# Mutating a minibinder against a Clostridium STAS domain-containing protein

Target, a STAS domain-containing protein from Clostridium: MSNKFNFKAESSSKTLFINVRGSFTEEDGKAYIAEYINQVKAIDAKSYKLFLDCTELNVTSQDLSAMLQGCFEMYKNDGFINVQAKIINNAVLKMQLNRLAKNVGLANFEVVS

Starting binder: SLERQLAFFLRIYRFLLRLERRYRRHHHNHRNRRAIRRARRLIAFFRGEIIYVLREIRRRRRQ

Backbone model:
Amino acid sequence: MSNKFNFKAESSSKTLFINVRGSFTEEDGKAYIAEYINQVKAIDAKSYKLFLDCTELNVTSQDLSAMLQGCFEMYKNDGFINVQAKIINNAVLKMQLNRLAKNVGLANFEVVS
Amino acid sequence: SLERQLAFFLRIYRFLLRLERRYRRHHHNHRNRRAIRRARRLIAFFRGEIIYVLREIRRRRRQ
Repeated sequence: MSNKFNFKAESSSKTLFINVRGSFTEEDGKAYIAEYINQVKAIDAKSYKLFLDCTELNVTSQDLSAMLQGCFEMYKNDGFINVQAKIINNAVLKMQLNRLAKNVGLANFEVVS
Repeated sequence: SLERQLAFFLRIYRFLLRLERRYRRHHHNHRNRRAIRRARRLIAFFRGEIIYVLREIRRRRRQ
């Protein structure tokens, strides 16, 4: 169990809450992917919203950017009603996330503060 | 660098292959079949990234 993320599937609001924090290593990213698959296999993702709380996440490397691209591809393929990413107010990061969502074809993506 | 990015993608790709194999060894149920399908989609995604990066490395070495 990682101290870098946690998942909560809330059936009452039909929302999958994901909190990500700290500086992810490659091993953290692998654990995240495995846990994502375990969580999403237990819900009907097409009836769920996805909410990502990234307010405590440190984004520092090229490898993390590539991992984020893979994650966005997962979110697209699962077909959530929408995907929201909460960040600390940062116009550059907001632009980067929106560009990444567009590049993988994740249509219902929004950055919130 | 492209080489470092390639090495990273290869490690993730290999991890996903092991994960997919692990799911195949477990109980046959609807949730497990969904997990296998998701793993396979990620495998295909990273395979595509690997191919792209290899082509770009080859392309730059011709200069």

All structures and outcomes here are computational predictions, not experimental measurements.

## F8L, I12V, L16D and R31E

In the starting binder, the first baseline, F8 lies against target E26, D63 and M67, and I12 against target K30. L16 grazes target I33, and R31 meets target K41 and A42. The mutant is disfavored by the calculation and cannot be placed reliably on the target. Smaller side chains at 8 and 12, or a charge beside a nonpolar residue, could be responsible.

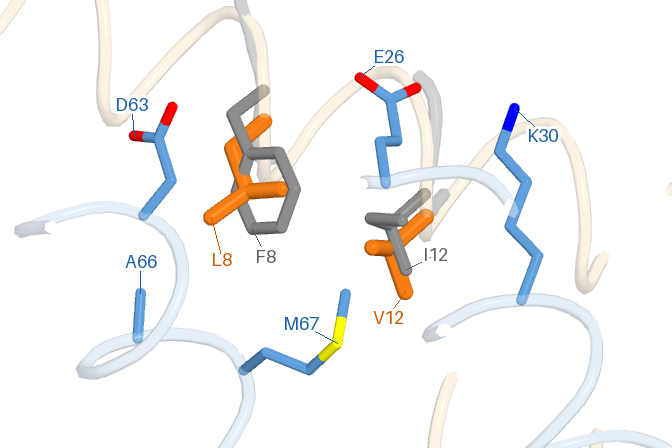
F8L and I12V, overlaid on the baseline pose near target E26, K30, D63 and M67, with old side chains in gray, new ones in orange and target residues in blue. Only one of the repeated predictions is pictured each time, with dashes for its possible hydrogen bonds; the discussion ignores those that don't recur across predictions.

## R4K, F8Y, L16V and Y23K

Binder R4 has no lasting partner, F8 and L16 sit as before, and Y23 rests on target I37. The calculation disfavors this combination and finds no dependable binding mode. An added hydroxyl at 8 or the loss of the ring at 23 may disturb packing, but their effects cannot be separated.

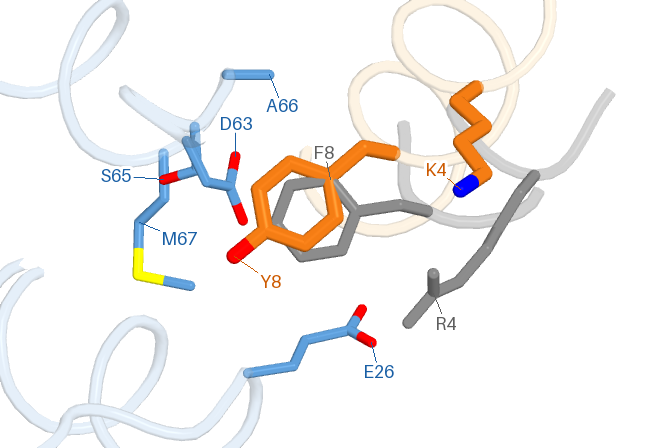
F8Y and R4K near target E26, D63 and M67.

## F9L

This mutation replaces a ring that sits against target A66 with a smaller aliphatic side chain. It is strongly favored by the calculation and becomes the baseline. L9 only brushes A66, so its own contact does not explain the gain. Leucine may let the binder's first helix settle more comfortably against the target.

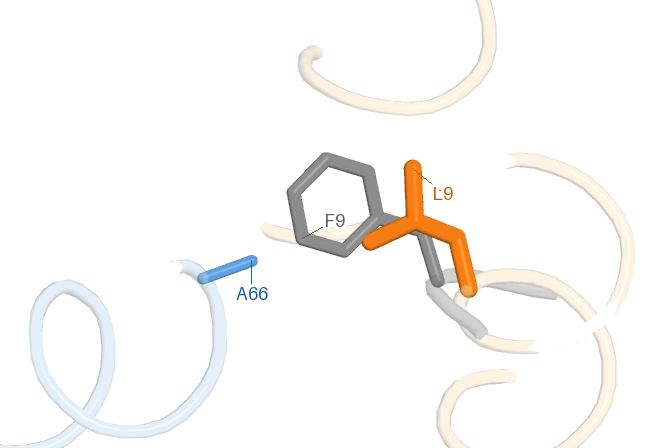
F9L beside target A66.

## F45L

On the binder's second helix, F45 covers target Q69 and G70. Leucine here is heavily disfavored, and the pose becomes uncertain. Glycine has no side chain and leaves a patch of helix exposed, which a flat ring probably covers better than a branched chain can.

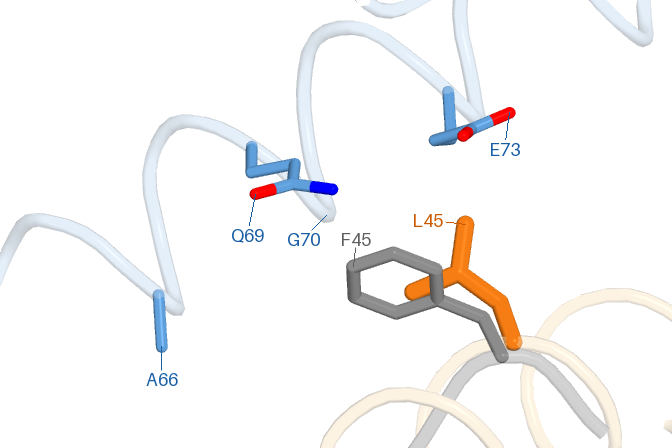
F45L near target Q69, G70 and E73.

## R4F

In the current baseline, binder R4 forms a salt bridge with target D63. The calculation strongly disfavors its replacement by phenylalanine. F4 makes only glancing contact with D63, and the likely cost is the loss of a charge pair at the edge of the interface.

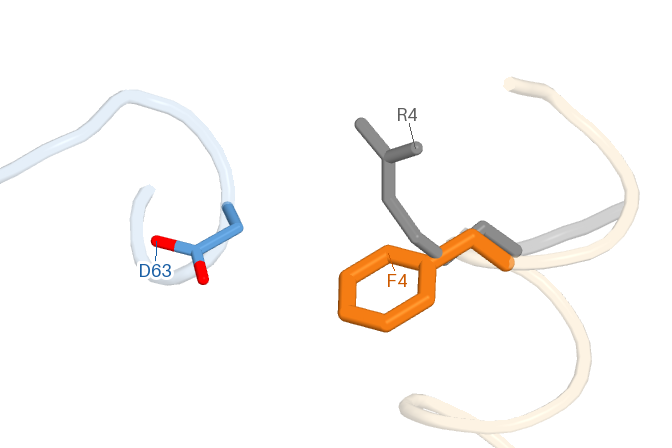
R4F beside target D63.

## F46V

Binder F46 lies against target A66 and M67. The valine mutant is disfavored by a wide margin, with no trustworthy placement. Valine is probably too short to reach this nonpolar patch, and its β-branched shape is also less suited to a helix.

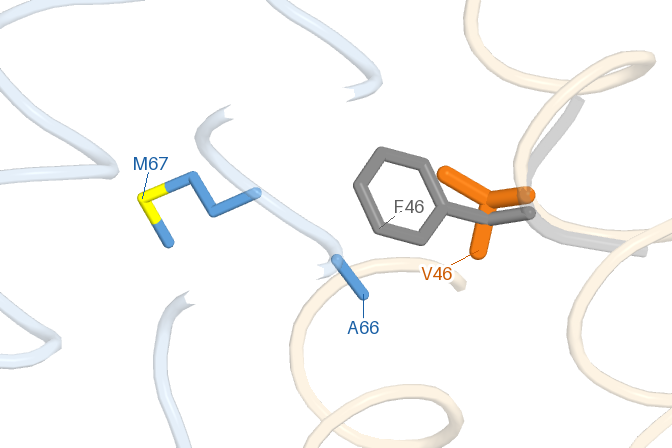
F46V near target A66 and M67.

## Y23Q, R34E and A35I

Binder Y23 contacts target I37 and hydrogen-bonds to target N38. R34 donates a hydrogen bond to the backbone of target K41, while A35 lightly touches target I37 and K41. Together the mutations are strongly disfavored, and no clear pose emerges. Removing a ring, reversing a charge and enlarging a small residue are all plausible causes.

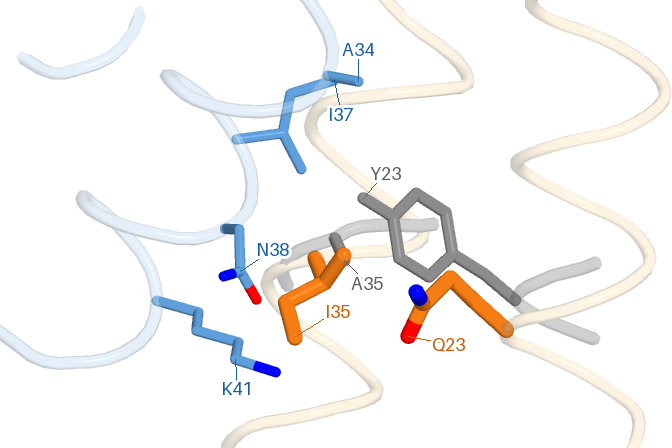
A35I and Y23Q near target I37, N38 and K41.

## F8W, R34E and R38E

Binder F8 is surrounded by target E26, D63, L64 and M67, and R34 bonds to the target backbone at K41. R38 runs along target I37 and V40 and forms a salt bridge with target D78. The calculation weighs heavily against this mutant and leaves its position unresolved. Tryptophan may overfill the site at 8, and E38 could be repelled by D78.

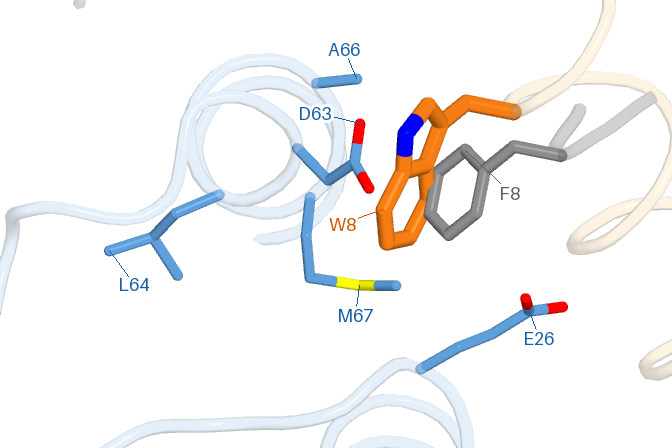
F8W among target E26, D63, L64 and M67.

## Y23I, R31E, L42A and V53A

Binder Y23 engages target I37 and N38, R31 meets target K41 and A42, and L42 lies over target G70 and M74. V53 has no regular partner. This set is sharply disfavored.

E31 keeps the arginine's neighbors, but I23 loses hold of the target, the new alanine at 42 scarcely reaches M74, and A53 remains out of contact. Binder R4 and F8 also lose their interactions with target D63. Thinner packing at 23 and 42 is a reasonable, though untested, explanation.

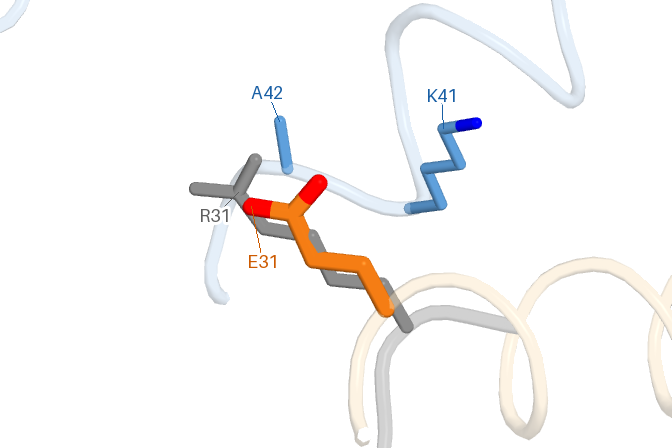
R31E beside target K41 and A42.

## A35I

Here the binder alanine that skims target I37 and K41 is changed alone. The calculation strongly disfavors isoleucine and gives no reliable complex. A light contact need not mean spare room: alanine probably allows the helices to approach closely. This mutation could by itself account for the earlier result with Y23Q and R34E.

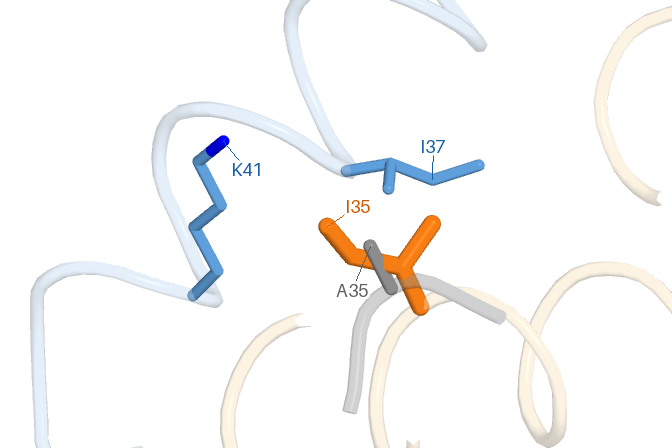
A35I beside target I37 and K41.

## Q5H, Y13V and R34K

Neither Q5 nor Y13 of the binder holds a consistent target contact, while R34 bonds to the backbone of target K41. The mutant is favored by the calculation, and all three mutations enter the baseline.

H5 rests against target D63 and hydrogen-bonds to it, K34 bonds to the backbone of target I43 in a loop, and V13 makes no lasting contact. Binder Y23 gains target K41 and binder L42 gains target I33, although F8 loses target L64. The new contacts may help, but no single mutation can be credited.

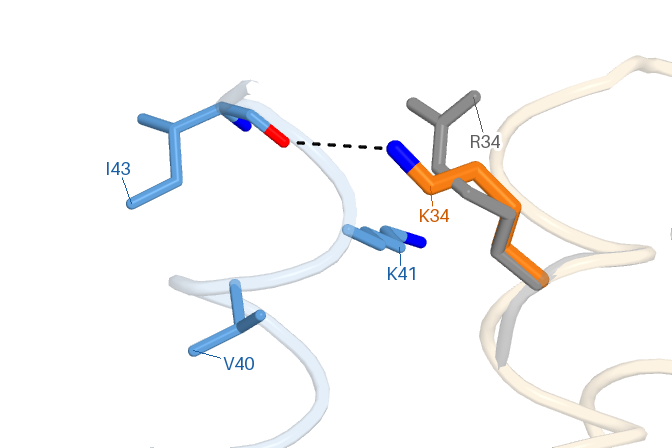
R34K near target V40, K41 and I43.

## L9E

This mutation puts a charge where binder L9 brushes target A66. It is strongly disfavored. E9 still grazes A66, but binder H5 loses its hydrogen bond to target D63 and binder F46 loses target M67. A carboxylate may be poorly accommodated beside this nonpolar patch. Taken with F9L, the result suggests that position 9 prefers a hydrophobic residue of moderate size.

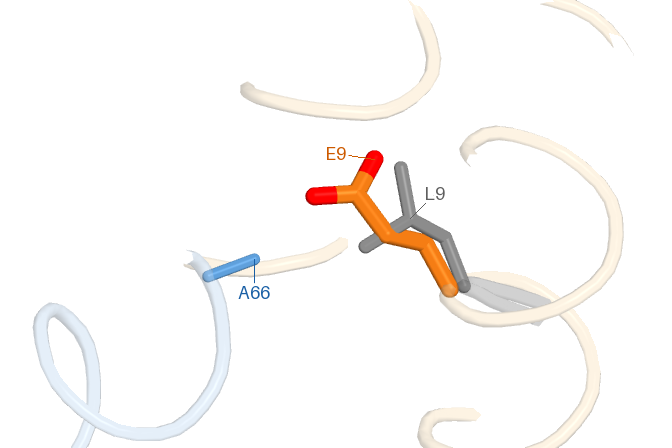
L9E beside target A66.

## F15M, R31M and R41Y

Binder F15 leans on target K30, R31 meets target K41 and A42, and R41 just reaches target N77. The calculation disfavors the three mutations by a large margin.

M15 now touches target I33 as well as K30, M31 keeps the same partners, and Y41 contacts target E73 and N77, with a hydrogen bond to E73. Elsewhere, binder H5 loses its bond to target D63 and binder L42 loses I33. These mixed changes do not readily explain so large a decline.

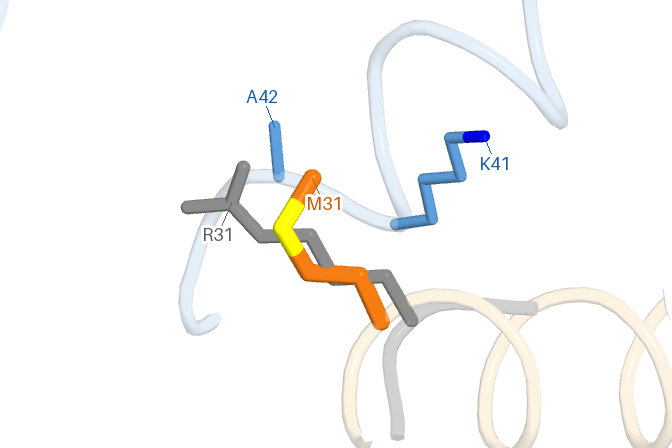
R31M beside target K41 and A42.

## F8D, R11S, A35V and F46W

Binder F8 contacts target E26, D63 and M67, and R11 forms a salt bridge with E26. A35 skims target I37 and K41, and F46 rests on M67. The mutant is heavily disfavored and has no well-defined pose. D8 would bring a negative charge between acidic residues just as S11 removes a positive one. Added bulk at 35 and 46 may also interfere.

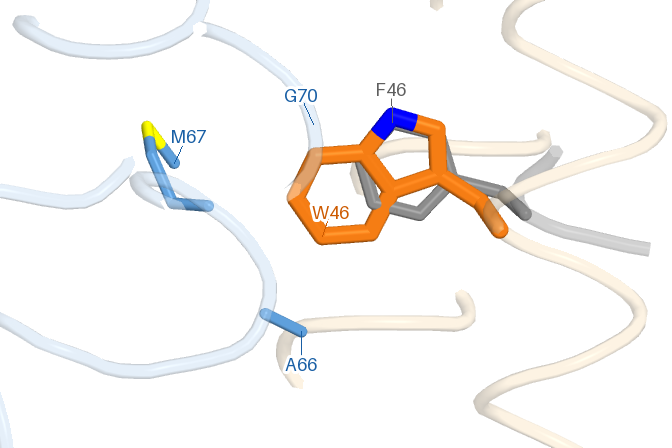
F46W near target A66, M67 and G70.

## H5Q, R31E, K34R and R38M

Binder H5 bonds to target D63 and K34 to the backbone of target I43. R31 meets target K41 and A42, while R38 touches target V40 and pairs with target D78. The calculation favors this mutant, which becomes the baseline and restores the original residues at 5 and 34.

Q5 has no stable partner, R34 lies against K41, and E31 keeps the arginine's contacts. M38 gives up the salt bridge and nestles among target Y36, I37, V40 and K41. Binder R41 gains a hydrogen bond to the backbone of target N77, while Y23 loses K41.

Methionine plausibly suits this largely nonpolar site, and E31 may complement the lysine's charge, but neither is tested alone. The earlier disfavored mutants containing E31 may owe their results to their other mutations.

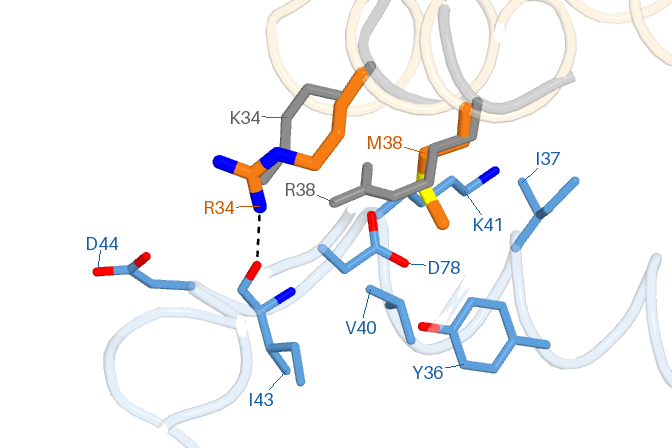
R38M and K34R near target Y36, I37, V40, K41 and D78.

## E31F, R34E and F45Q

Binder E31 and R34 both touch target K41, with E31 also reaching target A42. F45 covers target Q69, G70 and E73. This combination is strongly disfavored by the calculation.

F31 and E34 retain their positions' partners. Q45 touches E73 and hydrogen-bonds to target N77 and the backbone of G70. Binder R41 trades N77 for a salt bridge with target D78, L42 shifts from target I33 to I37, and F8 gains target A66. As with F45L, losing the flat ring may be costly, here despite new polar bonds, although the other mutations could contribute.

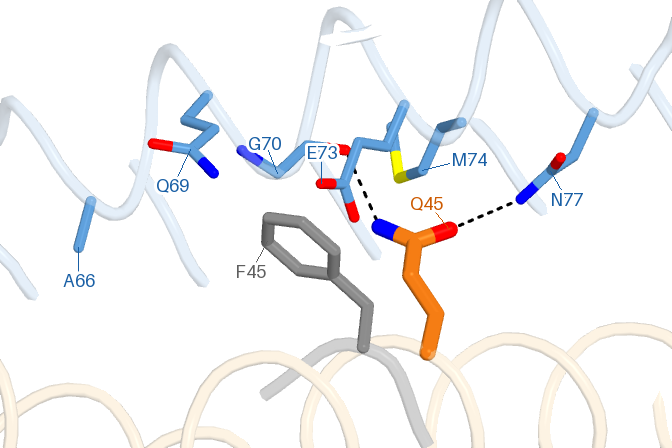
F45Q near target Q69, G70, E73 and N77.

## R34K

Binder R34, which lies against target K41, is now changed alone. The calculation is essentially indifferent, and the baseline keeps arginine. K34 preserves the contact and adds hydrogen bonds to the backbone of target V40 and I43. Such exposed bonds may offer little advantage over bonds to water, and either basic residue appears to serve.

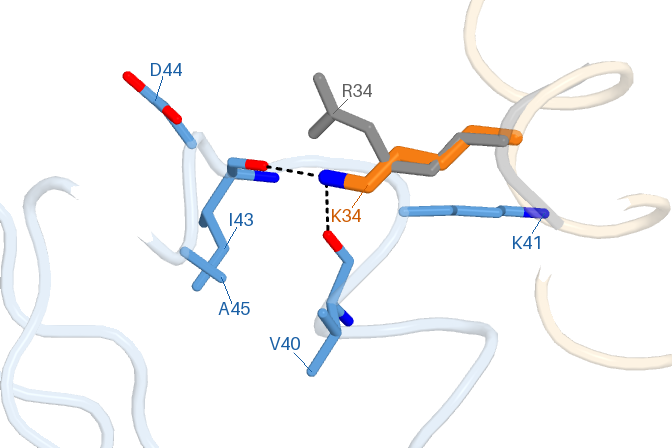
R34K near target V40, K41 and I43.

## R4N, Y23V, E31L and A39W

Binder R4 now only grazes target D63, and Y23 engages target I37 and N38. E31 meets target K41 and A42, and A39 lightly touches I37. The mutant is strongly disfavored, and its placement is uncertain. Tryptophan may crowd I37, while valine cannot supply the tyrosine's hydrogen bond, but neither cause is isolated.

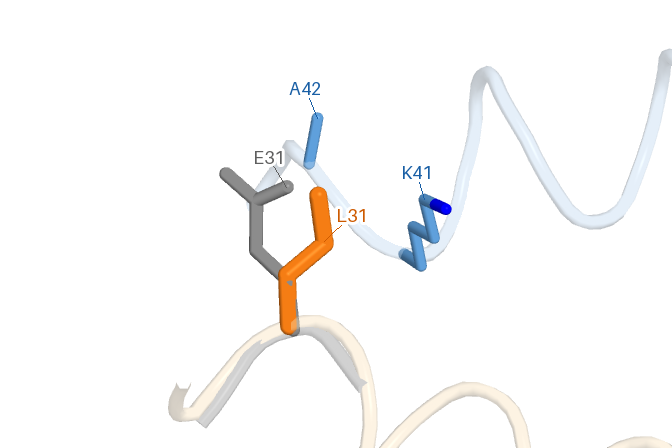
E31L, overlaid on the baseline pose beside target K41 and A42.

## The resulting design

Best design overall: SLERQLAFLLRIVRFLLRLERRYRRHHHNHENRRAIRMARRLIAFFRGEIIYVLREIRRRRRQ

It differs from the starting binder by F9L, Y13V, R31E and R38M. The calculation favors it strongly over the start and predicts its interface with confidence.

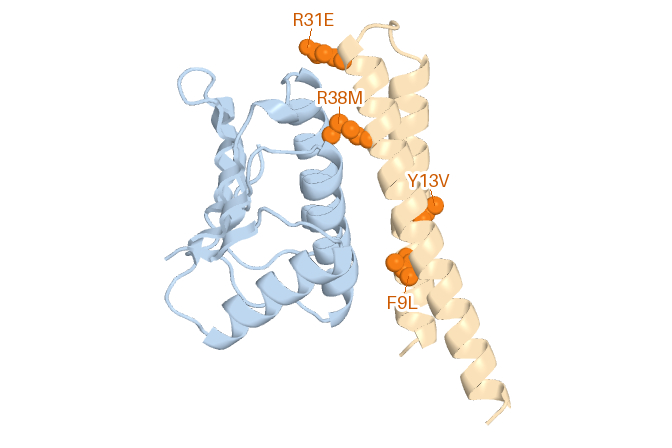
The whole complex, with the target in pale blue, the binder in pale orange and side chains that differ from the start as orange spheres.

## What the predictions favor against this target

The predictions favor a largely hydrophobic face spread over two binder helices. On the first, F8 sits among target E26, D63, L64 and M67, I12 and F15 flank target K30, L19 meets target A34, and Y23 engages target I37 and N38. On the second, M38 lies against target Y36, I37, V40 and K41, L42 against target I33, G70 and M74, F45 over target Q69, G70 and E73, and F46 on target M67.

Single mutations give the firmest guidance. They favor phenylalanine at binder positions 45 and 46, leucine at 9, alanine at 35, and arginine over phenylalanine at 4. Polar residues suit the rim, with R11 pairing with target E26, E31 and either arginine or lysine at 34 beside target K41, and R41 bonding to the backbone of target N77. Support for M38 and E31 comes only from a combination, as does the case for keeping F8 and Y23.

The changes to avoid, by these predictions, are shrinking the rings at 45 and 46, adding bulk at 35 and placing an acid at 9. Extra hydrogen bonds are not in themselves enough to improve the predicted fit.